Client: The target is a hemerythrin domain-containing protein from Mycolicibacterium.

Target sequence: MPLLRDYIAEHERAVDHGREAVRALDRGELDAARQLVAAMFEELRSHWQGEENGLFAVMHDDDLYAEHIDPLVAEHRELAAFLEVVDLSDPDDQKRLRAEIEELYMHIAKEEDGLFPAALTALDGADWDAAMAGWQAAHPGREMIR

Starting antibody Fv, numbered sequentially along each chain: VH: EVKLLESGPGLVQPSQTLSLTCTVSGFSLTSHIVSWVRQPPGKGLEWIAAIDSDGDTYYNSALKSRLSINRDTSKSQVFLKMNSLQTEDTAIYFCTRSRKYSPLDYWGPGTMVTVSS VL: DIQMTQSPPSLSASLGDKVTITCQASQDIKEYLAWYQQKPGKAPRQLIRYVTILKLGTPSRFSGSGSGRDFSFSISNVASEDIASYYCLQFYSPWTFGAGTKLEIK

In silico complex, binder last:
Amino acid sequence: MPLLRDYIAEHERAVDHGREAVRALDRGELDAARQLVAAMFEELRSHWQGEENGLFAVMHDDDLYAEHIDPLVAEHRELAAFLEVVDLSDPDDQKRLRAEIEELYMHIAKEEDGLFPAALTALDGADWDAAMAGWQAAHPGREMIR
Amino acid sequence: EVKLLESGPGLVQPSQTLSLTCTVSGFSLTSHIVSWVRQPPGKGLEWIAAIDSDGDTYYNSALKSRLSINRDTSKSQVFLKMNSLQTEDTAIYFCTRSRKYSPLDYWGPGTMVTVSS
Amino acid sequence: DIQMTQSPPSLSASLGDKVTITCQASQDIKEYLAWYQQKPGKAPRQLIRYVTILKLGTPSRFSGSGSGRDFSFSISNVASEDIASYYCLQFYSPWTFGAGTKLEIK
């Protein structure tokens, strides 16, 4: 499904930036780490908006899926709140960033191994059209992966 | 299909006790929050009480001394009592459902309560 | 308790206008804010939760923004079916509504 390819590519780019930020911290390259975290956060912002008003919005009307979606949205907000104020010159913030990237892996697994397979069986063509419109609103001017 | 339906006395006299029932279907009281919200004629919405999935109760602080909310989970019913009614308690009373991060997502049609001698 | 100051109390718009309603919380409520529409004689319905997330079936011309204490709700391209009262709700603790905004079409 094209939309899911876009979400997965967004996950991969965000994780790649996060891993490279940790490697930069390991080398003591603070300015490089800051730039990589900023790039990760920029990718995650549009990604979360595209999920929350896209696939998540379509599925949330069913209480079964809402039960799983609500914690995922809360995880988006918790990570966003940290990334908004992170100070990598603070060793405690460096430690927390590493932990948050590990939590991000688990978060992505809940989506890619749980919610996305459920969507493939549960949603019809009109549902996918609505989800894709929500994704497109969060990514103006961007084309979906074919 | 999620439904909530309020029932109550309609007309009551000042100083009496109001008793309202909300009957729900399509969800469990042990998995969701149920709230009461009222609206005096021509005025805004006022949240007044809630009972959560664990049975813990919450009240609007201005009304707390007069309110009691309870439930019977086996009958899918939530009960509201309000003592010492005044004419200012005249309102439409709604019962409504929430999840932790999705407040007041389903509403009943409301029941009118008129407090008048 | 947290007070929500909603403004304006009433609003008159022409078809196609953009309108904006604001709510200010008396303390930081993070992003625990939702928006409701109530048409005359009907129960309210949720439009937006968590500041920005549209309920399924909410037209895309509705939007929300803000954080902390200051929040906004906008309707672009106002239509005749938007005649209603609009309320913000903070659900941080304990839950309280704004006073509401009545939208009329002139």

Consultant: Every structure and outcome here is a computed prediction, with no experimental confirmation.

Client: Would VH H32Y + VL I53E hurt the binder's grip on the target?

Consultant: Yes, predicted binding is far weaker, so the starting design remains the incumbent. VH H32 only grazes target D63, while VL I53 rests against target E52 and V73. The mutant has no reliable placement. A glutamate beside an acid and a hydrophobic valine is a plausible cause, but the two mutations cannot be separated.

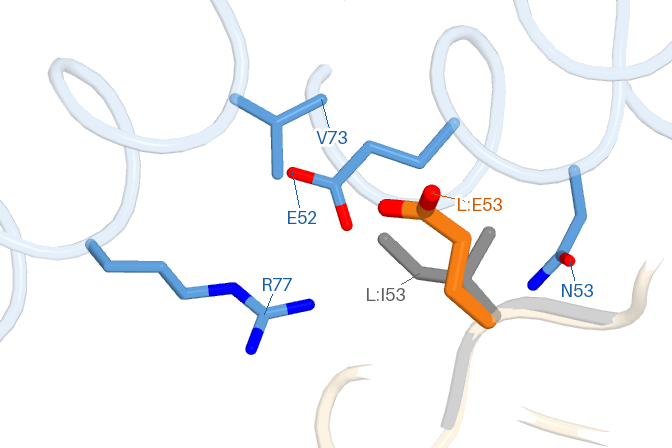
VL I53E overlaid on the earlier pose, with the old side chain gray, the new one orange, and target E52, N53, V73 and R77 blue. Throughout, dashed lines are the polar contacts of just the one model drawn; some don't hold up in repeat predictions, and the text doesn't count them.

Client: How would VH Y106S + VL Y50R change the interaction?

Consultant: It is predicted to weaken it greatly. VH Y106 just brushes target D61, but VL Y50 lies against target V73 and R77, with a backbone hydrogen bond to R77. No convincing complex emerges for the mutant. Replacing that ring with a positive charge beside R77 may be costly, though the serine could contribute.

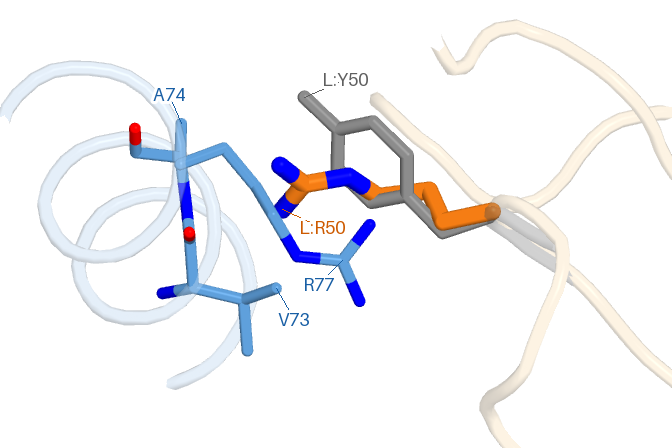
VL Y50R overlaid on the earlier pose, with target V73, A74 and R77.

Client: Is this binder improved by VH H32F + VL E31D?

Consultant: It appears so in the prediction, and both mutations enter the incumbent. VH F32 settles against target D63, which the histidine hardly reaches, and VL D31 keeps the salt bridge to target R77 with a shorter side chain. Either could account for the gain.

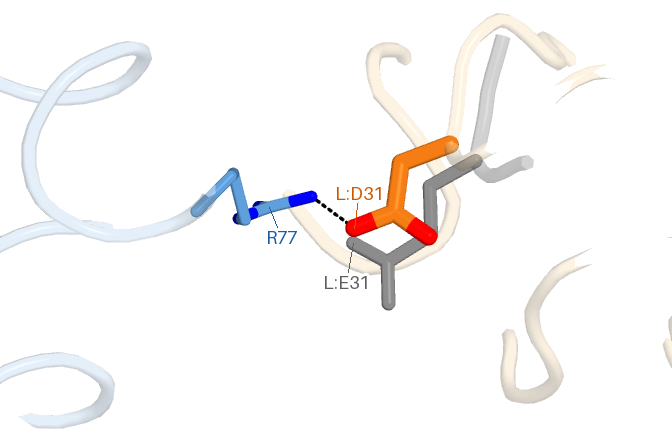
VL E31D with target R77.

Client: Should VL F91W be considered a downgrade from the incumbent?

Consultant: Yes, a large predicted downgrade. VL F91, in CDR-L3, has no consistent target contact, yet the mutant cannot be placed with confidence. Contacts do not explain this; perhaps the larger ring disturbs neighbouring loops.

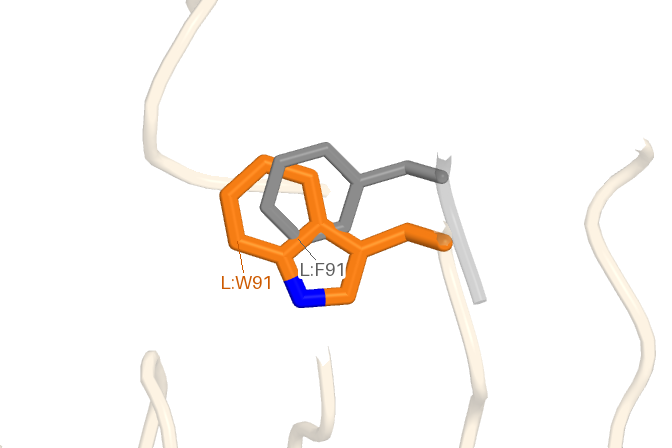
VL F91W, with no target residue close enough to draw.

Client: Gain, loss or no change from VL L54Y?

Consultant: A predicted loss, so the leucine stays. The tyrosine keeps this CDR-L2 position's backbone hydrogen bond to target N53 and adds packing there. Elsewhere, VH S102 gains a hydrogen bond to target D70 and VL D31 leans on target R77, but VL T52 loses its hydrogen bond to R77. That loss may outweigh the additions.

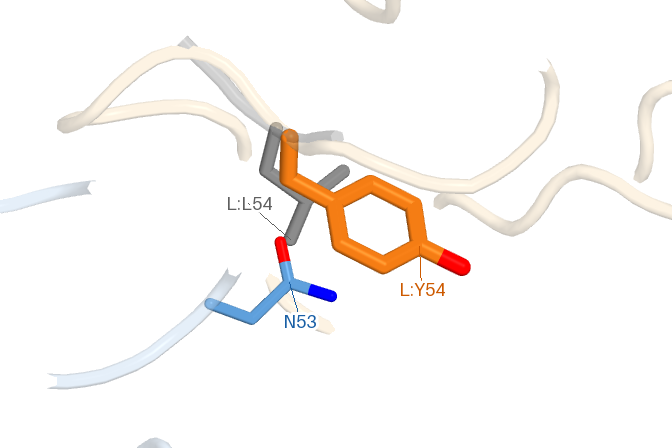
VL L54Y with target N53.

Client: Would VH F32W + VL Y50F loosen the binder's hold?

Consultant: Yes, it is expected to weaken binding, and the incumbent stands. The modelled binder sits differently: VL F50 meets target Y105, M106 and A109 instead of V73 and R77, while VH W32 leaves target D63 and skims E12. With the pose changed, neither the added bulk nor the missing hydroxyl can be singled out.

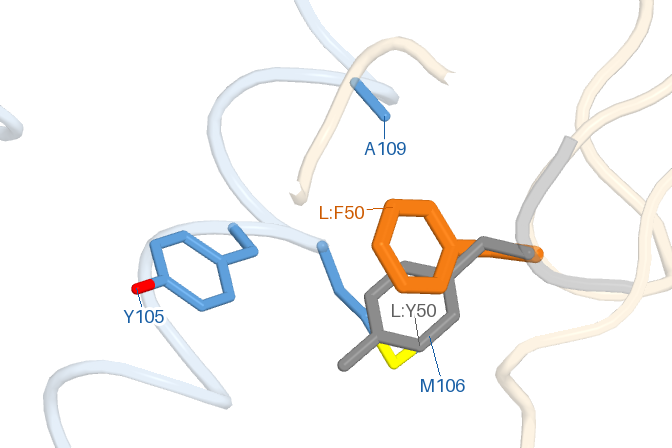
VL Y50F with target Y105, M106 and A109, the old binder overlaid on the new pose.

Client: What would VL L56E do to the interaction?

Consultant: It would weaken it sharply, by prediction. VL L56, in CDR-L2, rests against target D61, and the mutant finds no dependable binding position. Placing a carboxylate beside that aspartate probably causes repulsion.

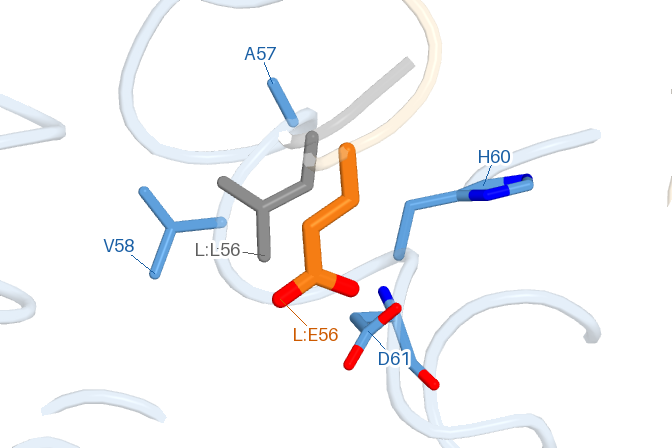
VL L56E overlaid on the earlier pose, with target A57, V58, H60 and D61.

Client: Does VH R99S improve the binder?

Consultant: It appears not; predicted binding is much worse. VH R99, in CDR-H3, forms salt bridges with target D63 and D70 and lies against A66. Serine has neither the charge nor the reach to span those acids, which likely explains why the mutant's placement is uncertain.

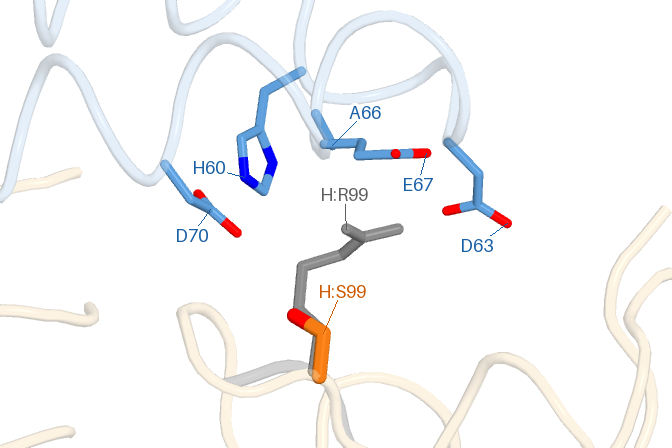
VH R99S overlaid on the earlier pose, with target D63, A66 and D70.

Client: Is VH L104P a downgrade from the incumbent?

Consultant: No, a predicted upgrade, and it is carried forward. Neither residue at this CDR-H3 position touches the target consistently. Nearby, however, VH Y101 gains packing against target P71, and VH S102 presses against target D70 and hydrogen-bonds to it. The salt bridge from VL R49 to D70 disappears, as does the hydrogen bond from VL T52 to target R77. Proline restricts the backbone, so it may favor a loop shape that presents its neighbours better.

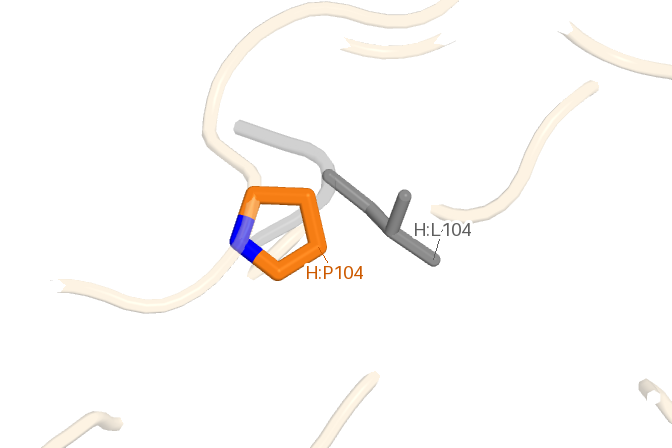
VH L104P, with no target residue near enough to show.

Client: Gain, loss or no change from VH S102T?

Consultant: A large predicted loss. The serine sits against target D70 and hydrogen-bonds to it, whereas the mutant yields no trustworthy complex. Threonine retains a hydroxyl, so its extra methyl may crowd the site or turn that hydroxyl away.

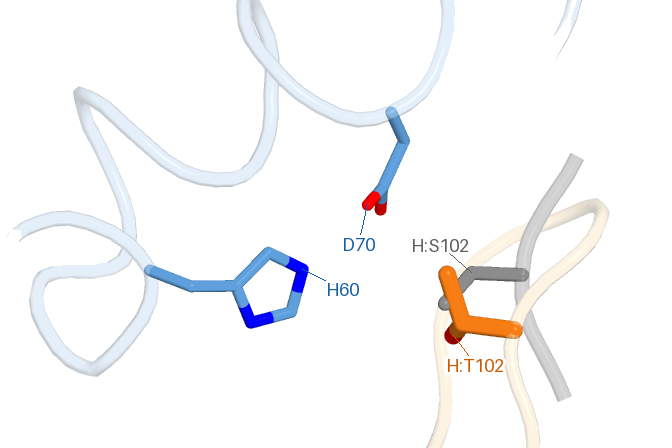
VH S102T with target H60 and D70.

Client: How would VL L54Y change the interaction in the present incumbent?

Consultant: It is predicted to strengthen it, and the tyrosine is kept. The backbone hydrogen bond to target N53 persists. VL T52 gains a hydrogen bond to target Q49, VL L56 shifts from target D61 to A57, and VH S102 loses its packing against target D70. Only VH L104P distinguishes this mutant from the earlier one with the opposite outcome. Possibly the tyrosine costs less now because the bond from VL T52 to target R77 is already gone.

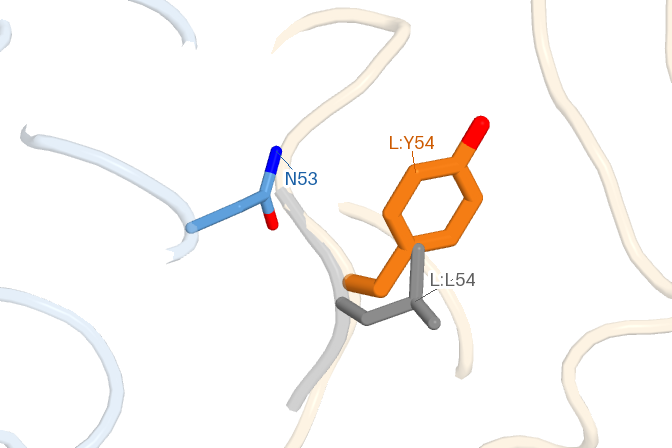
VL L54Y beside target N53.

Client: Is the binder improved by VH F32L + VL D31G?

Consultant: The prediction suggests so, and this mutant becomes the incumbent. VH L32 has only a glancing contact with target D63, less than the phenylalanine has. VL D31 by now scarcely reaches target R77, and the same holds for glycine. These contacts do not explain the gain, and neither mutation can be credited alone.

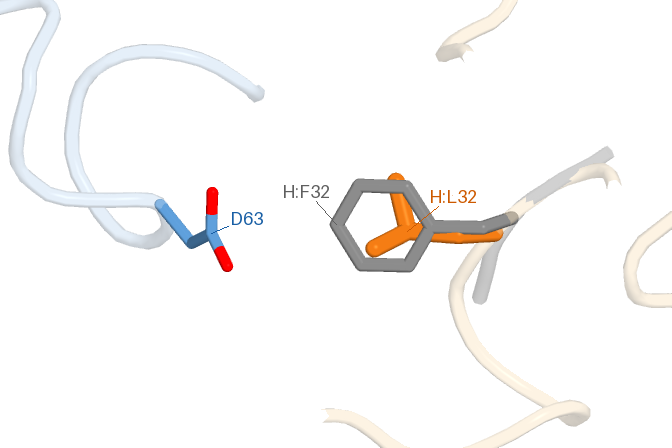
VH F32L with target D63.

Client: Should we count VL Y50W as a downgrade?

Consultant: No, essentially a lateral move in predicted binding, so the tyrosine stays. Tryptophan preserves the packing against target V73 and R77 and the backbone hydrogen bond to R77, and also reaches A74. Another large aromatic seems to do the same job, with no clear benefit from the extra surface.

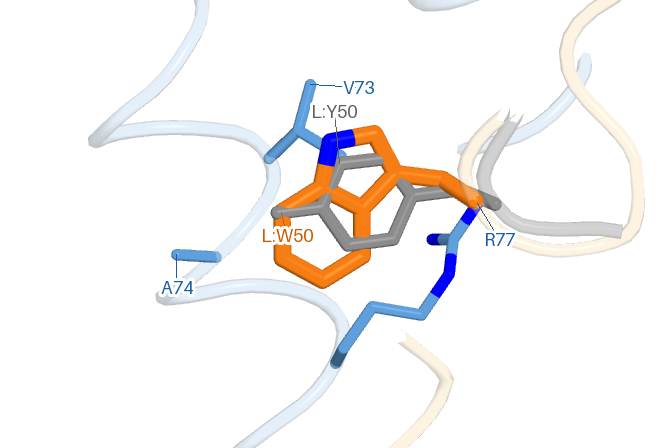
VL Y50W with target V73, A74 and R77.

Client: Gain, loss or no change from VL G31V + VL L56W?

Consultant: A heavy predicted loss. VL G31 only brushes target R77 and VL L56 sits against target A57, while the mutant has no credible docking position. Valine might strain a backbone shape that glycine allows, or tryptophan might be too bulky beside A57.

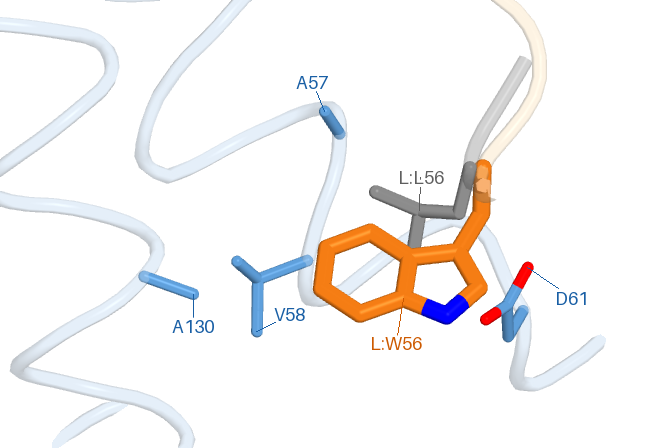
VL L56W with target A57, V58, D61 and A130.

Client: Would VL Y32F hurt the binder's grip?

Consultant: No, predicted binding holds steady, and the incumbent is unchanged. This CDR-L1 tyrosine lightly touches target A74, R77 and E78, while phenylalanine rests against A74. The hydroxyl appears to contribute little.

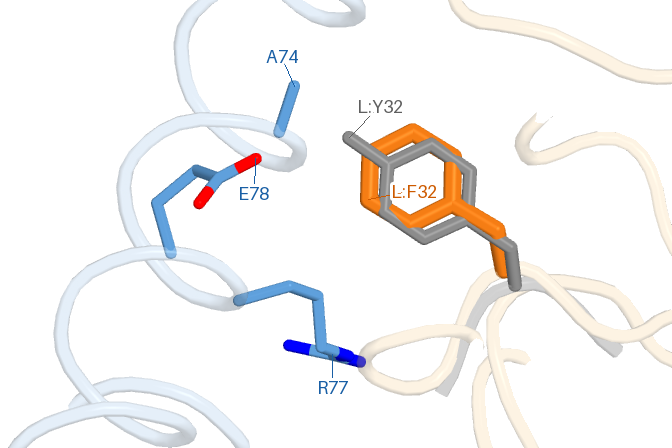
VL Y32F with target A74, R77 and E78.

Client: Would VL Y50V weaken its hold on the target?

Consultant: Yes, predicted binding falls steeply. The tyrosine lies across target V73 and R77, and with valine the complex is no longer reliably placed. A short, branched side chain probably cannot cover that surface, which suggests that hydrophobicity alone is not enough.

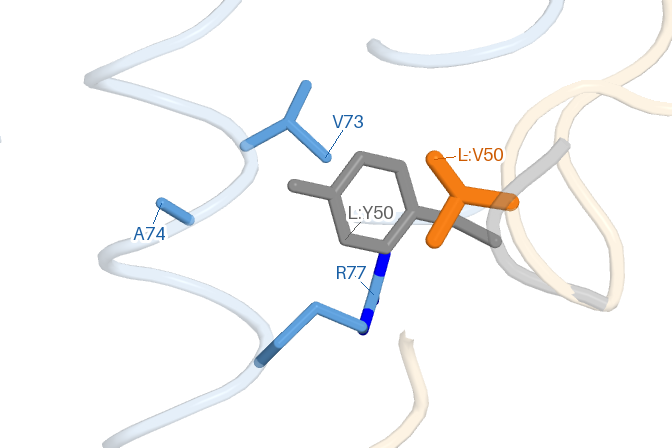
VL Y50V with target V73, A74 and R77.

Client: Which design is best overall?

Consultant: The incumbent carrying VH H32L + VH L104P + VL E31G + VL L54Y. It is predicted to bind far better than the start, and its interface is modelled with confidence.

Its sequence: VH: EVKLLESGPGLVQPSQTLSLTCTVSGFSLTSLIVSWVRQPPGKGLEWIAAIDSDGDTYYNSALKSRLSINRDTSKSQVFLKMNSLQTEDTAIYFCTRSRKYSPPDYWGPGTMVTVSS VL: DIQMTQSPPSLSASLGDKVTITCQASQDIKGYLAWYQQKPGKAPRQLIRYVTIYKLGTPSRFSGSGSGRDFSFSISNVASEDIASYYCLQFYSPWTFGAGTKLEIK

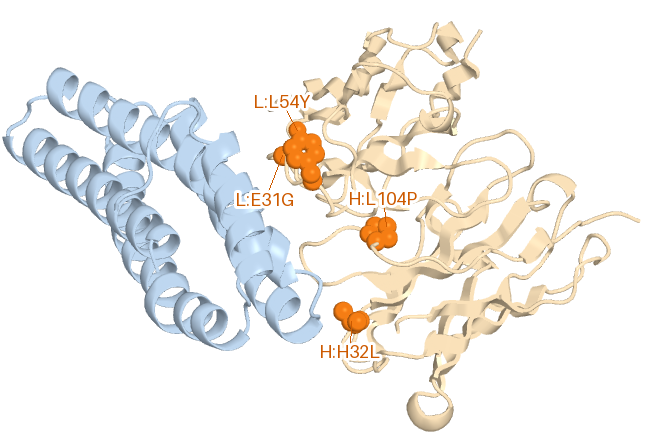
The whole final complex, with the target pale blue, the binder pale orange and side chains that differ from the start as orange spheres.

Client: What does this target want from a binder?

Consultant: The predictions favor positive side chains facing its acidic, mostly helical surface. VH R99 pairs with target D63 and D70, VH R97 with D63, and VL K30 with E78, though only R99 is probed by mutation. In CDR-H3, the favored arrangement has the VH Y101 ring against target D70, P71 and A74, a small serine at VH 102 and proline at VH 104.

They also favor tyrosine or tryptophan at VL 50, covering target V73 and R77, and medium-sized hydrophobic residues nearby: VL I53 against target E52 and V73, and VL L56 against target A57. Hydrogen bonds complete the modelled interface, from the framework residue VL R49 to target H60, VL T52 to target Q49 and N53, and VL Y54 to N53.

They argue against an acid at VL 56, valine at VL 50, serine at VH 99, and added bulk at VH 102 or VL 91. Charges at VL 50 or 53 and tryptophan at VL 56 are suspect too, though seen only in paired mutations. Tyrosine at VL 54 is favored only with the VH 104 proline in place, so a mutation is best judged in the design that will carry it.